# Nanobody design against an HTH iclR-type domain-containing protein

The target is an HTH iclR-type domain-containing protein from Thermoproteota.

Target sequence: MVCAKSQVLDEKGIKILKALAEFTEPATCKQISEKSGVPVKSVIGKMRALVRAGYVERPEKGKYIITDKGKEAIKK

Starting nanobody, numbered sequentially along the chain: QVQLVESGGGLVQAGGSLRLSCAASGSILPHYLMGWYRQAPGKQREVVATSYRHASPQYADSVKGRFTISRDNDKNTVDLQMNNLKPEDTADYYCRAWQWAEDDYTNDYWGQGTQVTVSS

Predicted starting complex, target first:
């Protein structure tokens, strides 16, 4: 049993993904910040890495949705 | 240059079913987000269904459980199966294909539309 997550999935990354999983449509960084408790500047700073790693998809400018890979990463 | 051609619209009685198809030029679908939108007379265009590249599809609340979007990358089509149709589903239906590039450059294409009329 090894939970070898990349450094992109630190505590803030996991909070962001869990918040995104609750949205039923693409969400802005401000909406994600409000639901996750992560400051909006930190959400913005993590988002490029989360998209590059395949945990988040960016369907429109400034809006994000969790991928199936992201949902799997936050399962206990 | 991407071209999108919708088909399958028509007149149907309430409670009926209709399948819309969107044929895309070339083998582009694996790289694009795809969606179906609709516009009723005098109303703004609204999203009906979105097919993401790496996430499960999403649907407008008004069509959840009745409509299903699907892709066929071999046929290069995106279909919208519409079941239990209601008069309020009457609209022009549009296919959209769009893509975000790494540099935020957007490719955004729309079809000409296909009309769906649902009568009681």
């Amino acid at each position: 049993m090894v939970c070898a997550k990349s450094q992109v999935l630190d505590e803030k990354g996991i909070k962001i993904l869990k918040a995104l999983a609750e949205f039923t449509e693409p969400a802005t960084c401000k909406q994600i910040s409000e639901k996750s408790g992560v400051p909006v500047k930190s959400v913005i700073g993590k988002m490029r890495a989360l998209v590059r790693a395949g945990y988040v998809e960016r369907p429109e400018k400034g809006k994000y949705i969790i991928t199936d890979k992201g949902k799997e990463a936050i399962k206990k | 240059q991407v071209q999108l051609v919708e088909s399958g619209g028509g007149l149907v009685q309430a409670g009926g079913s209709l399948r819309l198809s969107c044929a895309a030029s070339g083998s582009i679908l694996p790289h694009y987000l795809m969606g179906w939108y609709r516009q009723a007379p005098g109303k703004q265009r609204e999203v009906v269904a979105t097919s993401y590249r790496h996430a499960s599809p999403q649907y407008a609340d008004s069509v959840k459980g009745r409509f299903t979007i699907s892709r066929d990358n071999d046929k290069n089509t995106v279909d919208l199966q519409m079941n239990n149709l209601k008069p309020e589903d009457t609209a022009d239906y549009y296919c959209r294909a769009w893509q975000w590039a790494e540099d935020d450059y957007t490719n955004d294409y729309w079809g000409q539309g296909t009309q769906v009329t649902v009568s009681s």

Every structure and binding effect described here is computed, not measured.

## CDR2 and CDR3 along the target's loop

Problem: What does Tyr52→Pro do in the binder's CDR2?

Solution: The predicted effect is negative. Tyr52 rests against the target's Glu57, Pro59 and Ile65, whereas the proline variant has no reliable placement. Proline probably covers too little of this patch and may strain the backbone.

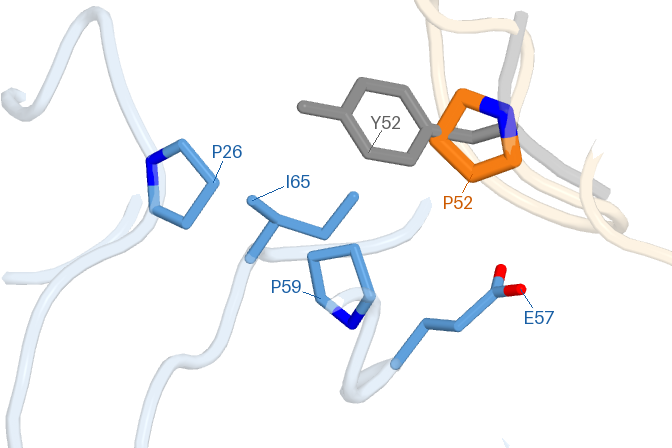
Tyr52→Pro near target Pro26, Glu57, Pro59 and Ile65, with the old side chain gray, the new one orange and target residues blue. These views use one predicted model apiece and draw its polar contacts as dashes; the text follows the consensus of the predictions, so the two can differ.

Problem: Can tyrosine stand in for tryptophan in CDR3, with Trp98→Tyr?

Solution: Predicted affinity decreases sharply. Trp98 hydrogen-bonds to the backbone of target Pro59, and with tyrosine the binding mode becomes uncertain. A hydroxyl may be unable to donate from where the indole nitrogen sits.

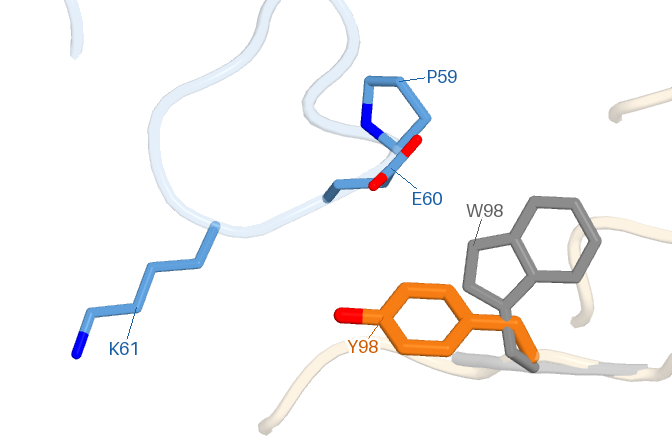
Trp98→Tyr, overlaid on the earlier pose, near target Pro59, Glu60 and Lys61.

Problem: What follows from removing a CDR3 charge with Asp104→Ala?

Solution: Predicted affinity is essentially unchanged. Asp104 forms a salt bridge with target Arg58, while alanine makes no lasting contact. Water may compete for these charges, leaving the bridge worth little. The starting design remains the template, the best design so far, on which each swap is made.

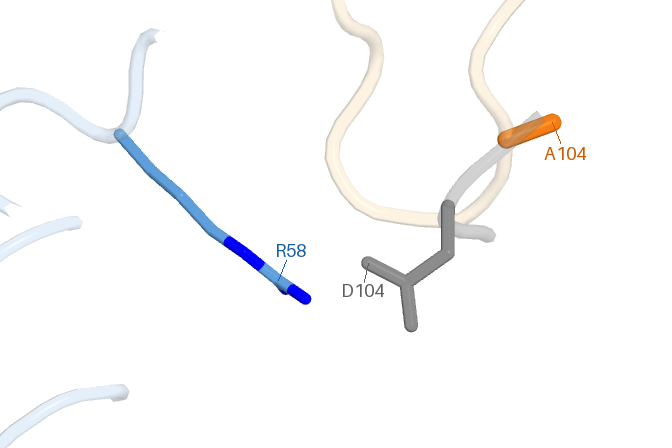
Asp104→Ala near target Arg58.

Problem: How does a larger ring fare in CDR2, with Tyr52→Trp?

Solution: It is expected to hurt badly. Tyrosine's packing on target Glu57, Pro59 and Ile65 gives way to an unresolved complex. Since proline also loses, this patch seems to want tyrosine's particular size and shape.

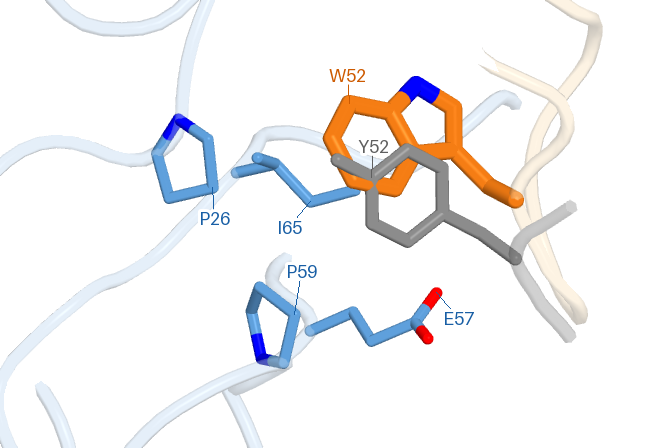
Tyr52→Trp near target Pro26, Glu57, Pro59 and Ile65.

## The middle of CDR2

Problem: What happens when a small polar residue turns aromatic, with Ser56→Tyr?

Solution: The predicted effect is negative. Ser56 only grazes target Asp68, and the tyrosine variant cannot be placed with confidence. Light contact need not mean there is room for a ring.

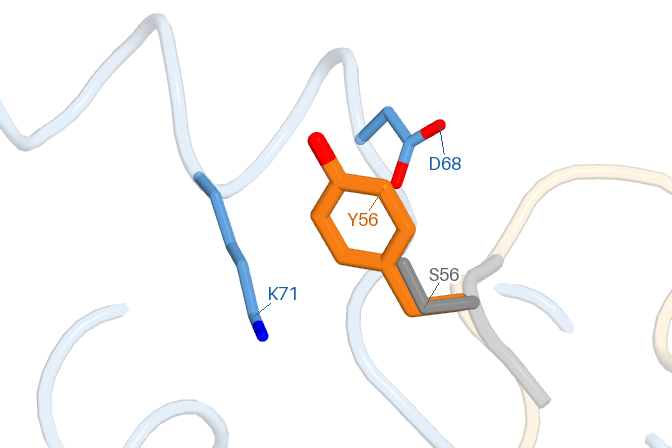
Ser56→Tyr near target Asp68 and Lys71.

Problem: And His54→Thr, in the same loop?

Solution: This swap is expected to hurt. His54 lies against target Thr67, and its backbone hydrogen-bonds to target Glu57 and Asp68. No dependable complex emerges with threonine, whose branch next to the backbone may bend the loop differently.

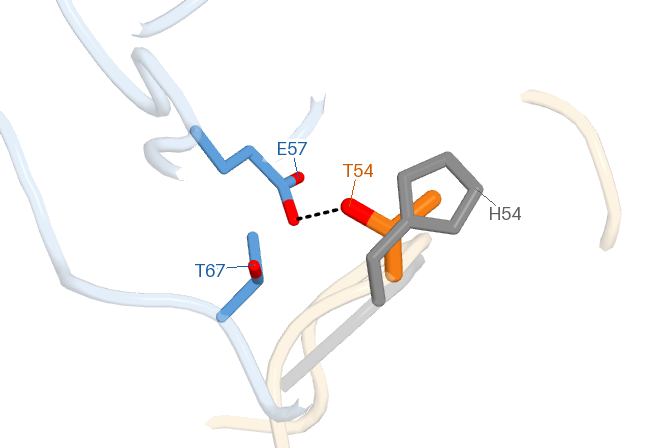
His54→Thr near target Glu57 and Thr67.

Problem: Between those positions, what comes of Ala55→Tyr?

Solution: Predicted affinity increases, and this variant becomes the template. Alanine merely brushes target Glu57, Ile66, Thr67 and Asp68. Tyrosine packs against Glu57 and Thr67 and hydrogen-bonds to Glu57, a natural use of a ring tipped with a hydroxyl.

The nanobody also shifts. Its Leu33 meets target Pro26, and its framework joins in, with Tyr37 hydrogen-bonding to target Glu25 and Val47 resting on target Thr24. Binder Arg53 and His54 give up their backbone bonds to Glu57, and His54 leaves Thr67. The gain may reflect this whole rearrangement.

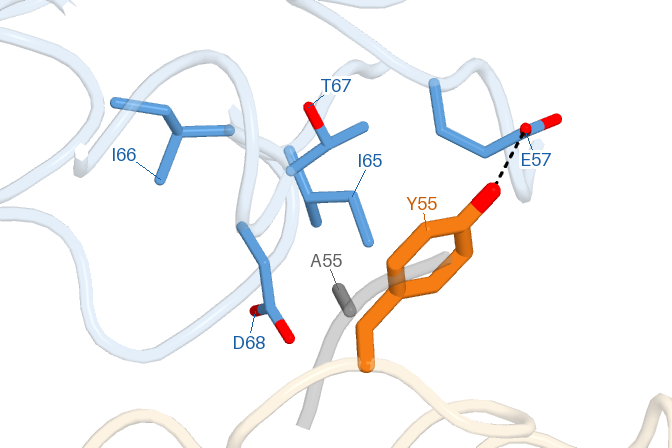
Ala55→Tyr near target Glu57, Ile65, Ile66, Thr67 and Asp68.

## Positions across the three CDRs

Problem: In CDR1 of the Tyr55 template, what does Leu33→Phe do?

Solution: The predicted effect is strongly negative. Leu33 nestles against target Pro26, Pro59 and Glu60, but the phenylalanine variant finds no convincing fit. A rigid ring may be too bulky between these loops.

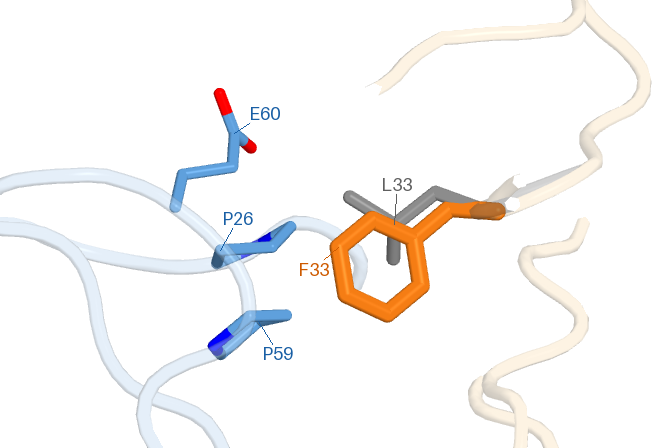
Leu33→Phe, overlaid on the earlier pose, near target Pro26, Pro59 and Glu60.

Problem: Back in CDR2, how does Ser56→Leu compare?

Solution: Predicted affinity decreases steeply. In the shifted pose, Ser56 hydrogen-bonds to target Asp68 through both backbone and side chain. Leucine leaves the complex in doubt, plausibly because it adds bulk and offers the carboxylate no hydroxyl.

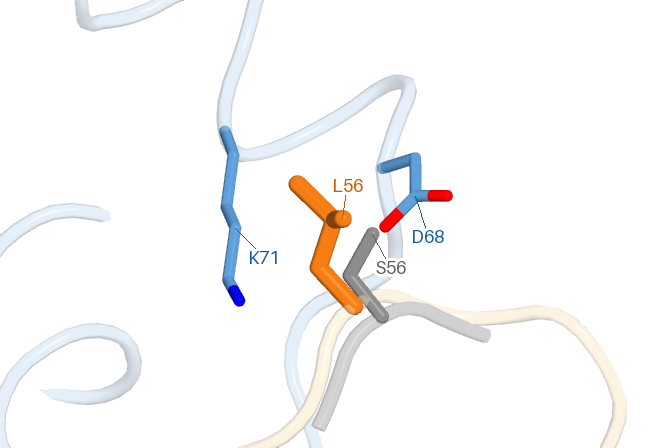
Ser56→Leu near target Asp68 and Lys71.

Problem: What about a more polar ring in CDR1, with Leu33→Tyr?

Solution: It is expected to hurt considerably. Leucine's fit against target Pro26, Pro59 and Glu60 again gives way to an uncertain arrangement. Both rings lose, which points to size or shape more than polarity.

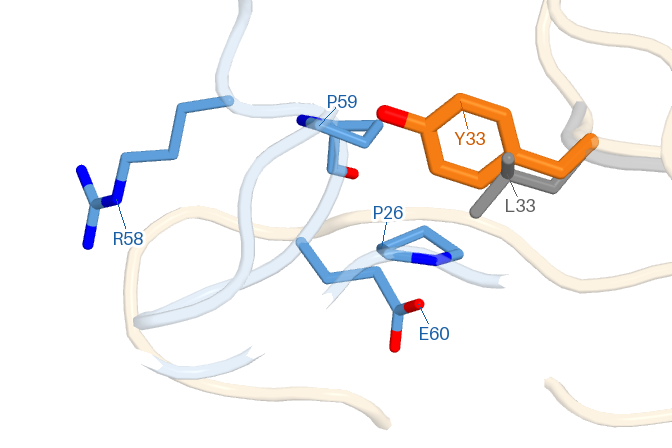
Leu33→Tyr, overlaid on the earlier pose, near target Pro26, Arg58, Pro59 and Glu60.

Problem: In CDR3, what is the effect of trading a ring for a charge, with Trp100→Asp?

Solution: The predicted effect is large and negative. Trp100 lies across target Glu60 and Lys61, and the aspartate variant has no trustworthy pose. Although aspartate could pair with lysine, the broad indole surface appears to matter more.

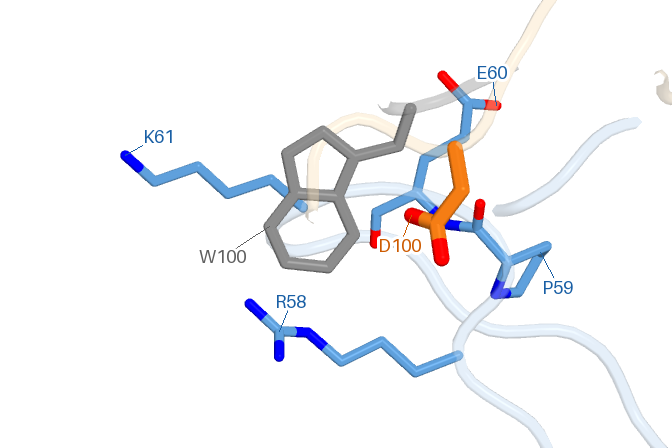
Trp100→Asp, overlaid on the earlier pose, near target Arg58, Pro59, Glu60 and Lys61.

Problem: How does Tyr59→Arg fare at the end of CDR2?

Solution: Predicted affinity decreases. The backbone of Tyr59 hydrogen-bonds to target Thr24, which arginine hardly reaches. Binder Asp104 gains contact with target Lys61, but binder Tyr52 loses its packing on target Glu57. The tyrosine side chain may help hold its own backbone in place.

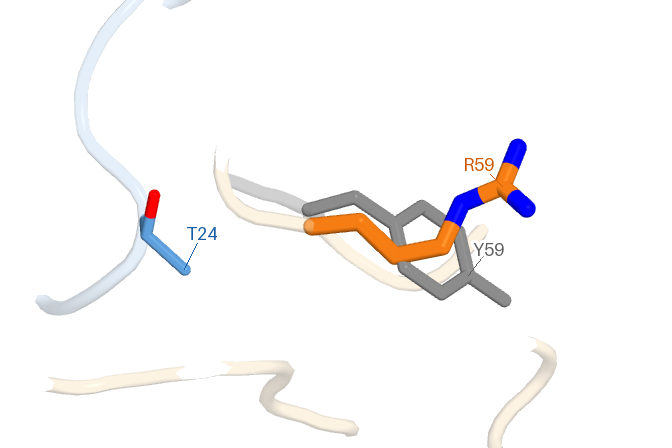
Tyr59→Arg near target Thr24.

## CDR2 by the target's helices, and CDR3 by its loop

Problem: What does loosening the CDR2 backbone with Pro57→Gly bring?

Solution: It is expected to help greatly, and the variant, still carrying Tyr55, becomes the template. Proline scarcely contacts target Lys71, whereas glycine's backbone hydrogen-bonds to it. Binder Ser56 now also bonds to Lys71 through backbone and side chain, and binder Tyr55 packs on target Asp68. Glycine's flexibility probably lets the loop settle against this helix.

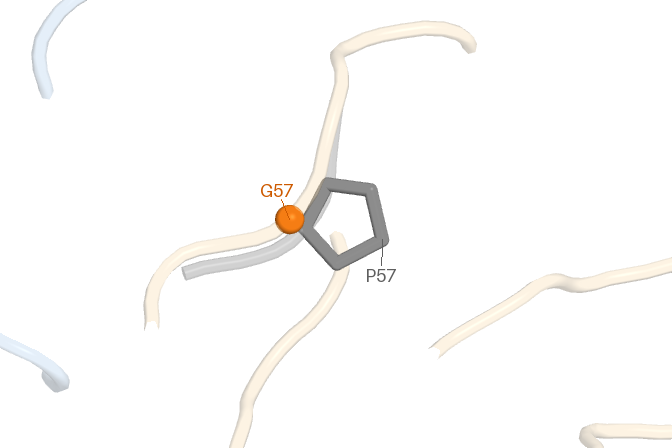
Pro57→Gly, with no target residue close enough to be drawn.

Problem: Next door, what does Ser56→Val do?

Solution: Predicted affinity decreases sharply. Valine keeps the backbone hydrogen bonds to target Asp68 and Lys71 but loses those that serine's hydroxyl makes to the same residues. Taken with tyrosine and leucine, this suggests the position needs to be both small and polar.

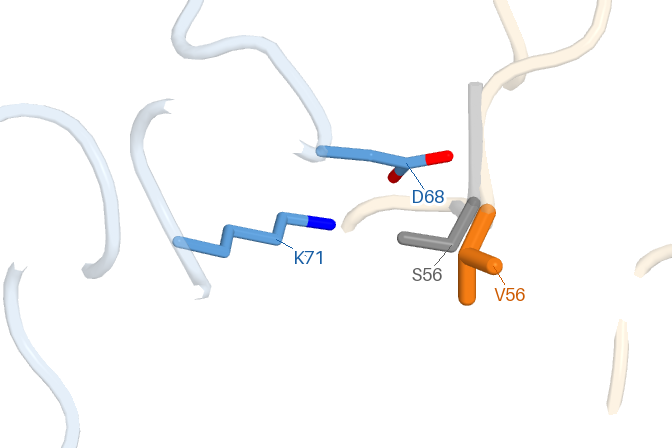
Ser56→Val near target Asp68 and Lys71.

Problem: What if CDR2 is stiffened elsewhere, with Arg53→Pro?

Solution: The predicted effect is strongly negative. Arg53 forms a salt bridge with target Glu57 in this template, and with proline the model settles on no clear binding mode. The lost charge, the constrained backbone or both could be responsible.

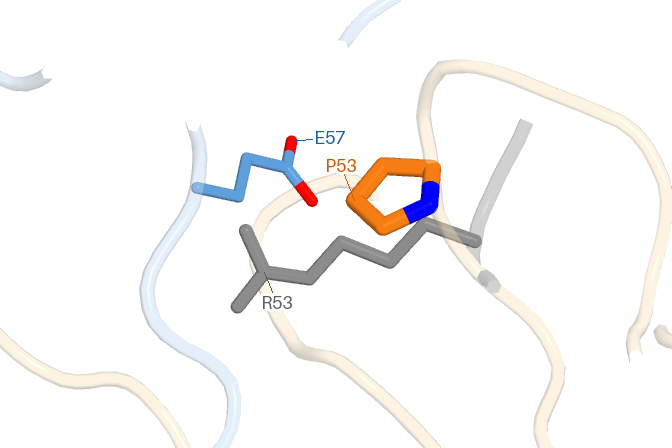
Arg53→Pro near target Glu57.

Problem: Does a different aromatic suit CDR3, with Trp100→Phe?

Solution: The swap is expected to hurt a great deal. Tryptophan covers target Glu60 and Lys61, while the phenylalanine variant's position is unresolved. As with aspartate, a smaller side chain probably cannot span these long residues.

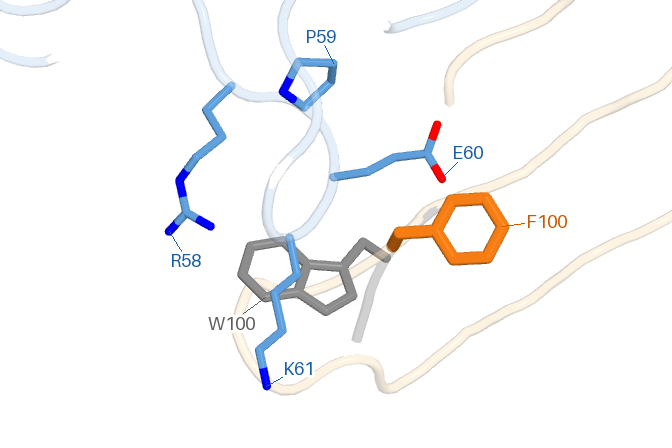
Trp100→Phe, overlaid on the earlier pose, near target Arg58, Pro59, Glu60 and Lys61.

Problem: In CDR2, what comes of turning an amide into an acid, with Gln58→Glu?

Solution: Predicted affinity decreases markedly. Gln58 hydrogen-bonds to the backbone of target Leu20, Ala21 and Phe23, also bonds to target Lys71, and packs on target Thr24. The glutamate variant yields no credible placement. It has the same shape but cannot donate hydrogen bonds, so its charge would likely face unsatisfied backbone carbonyls at the helix end.

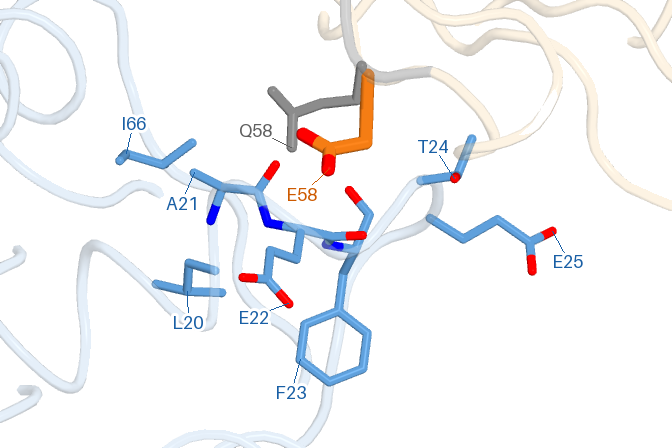
Gln58→Glu, overlaid on the earlier pose, near target Leu20, Ala21, Glu22, Phe23, Thr24, Glu25 and Ile66.

## What this target wants from a binder

The best design over all rounds carries Ala55→Tyr/Pro57→Gly. Its predicted binding is much better than the starting design's, though the modelled interface is only moderately confident.

Final sequence: QVQLVESGGGLVQAGGSLRLSCAASGSILPHYLMGWYRQAPGKQREVVATSYRHYSGQYADSVKGRFTISRDNDKNTVDLQMNNLKPEDTADYYCRAWQWAEDDYTNDYWGQGTQVTVSS

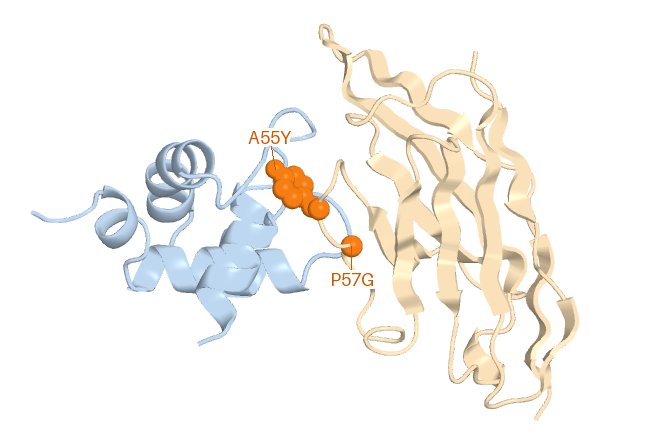
The final complex, with the target pale blue, the binder pale orange and the side chains that differ from the start as orange spheres.

The predictions favor an interface carried mainly by CDR2. Around target Glu57, they favor tyrosines at binder positions 52 and 55 for packing and arginine at 53 for charge pairing. Against target Asp68 and Lys71, they favor a small hydroxyl at binder position 56 and flexible glycine at 57. The target's backbone near Ala21 and Thr24 suits the amide of binder Gln58, with Tyr59 beside it.

Along the target's Pro59 to Lys61 loop, they favor the binder's compact Leu33 and its broad Trp98 and Trp100. Binder Tyr37, Val47 and Arg96 contact target Glu25 but are untested. Binder Asp104 seems dispensable in the starting pose, though its final salt bridge with target Lys61 is also untested.

In the binder, the predictions argue against rings at 33, larger side chains at 56, smaller ones at 98 or 100, proline at 52, 53 or 57, tryptophan at 52, threonine at 54, an acid at 58 and arginine at 59.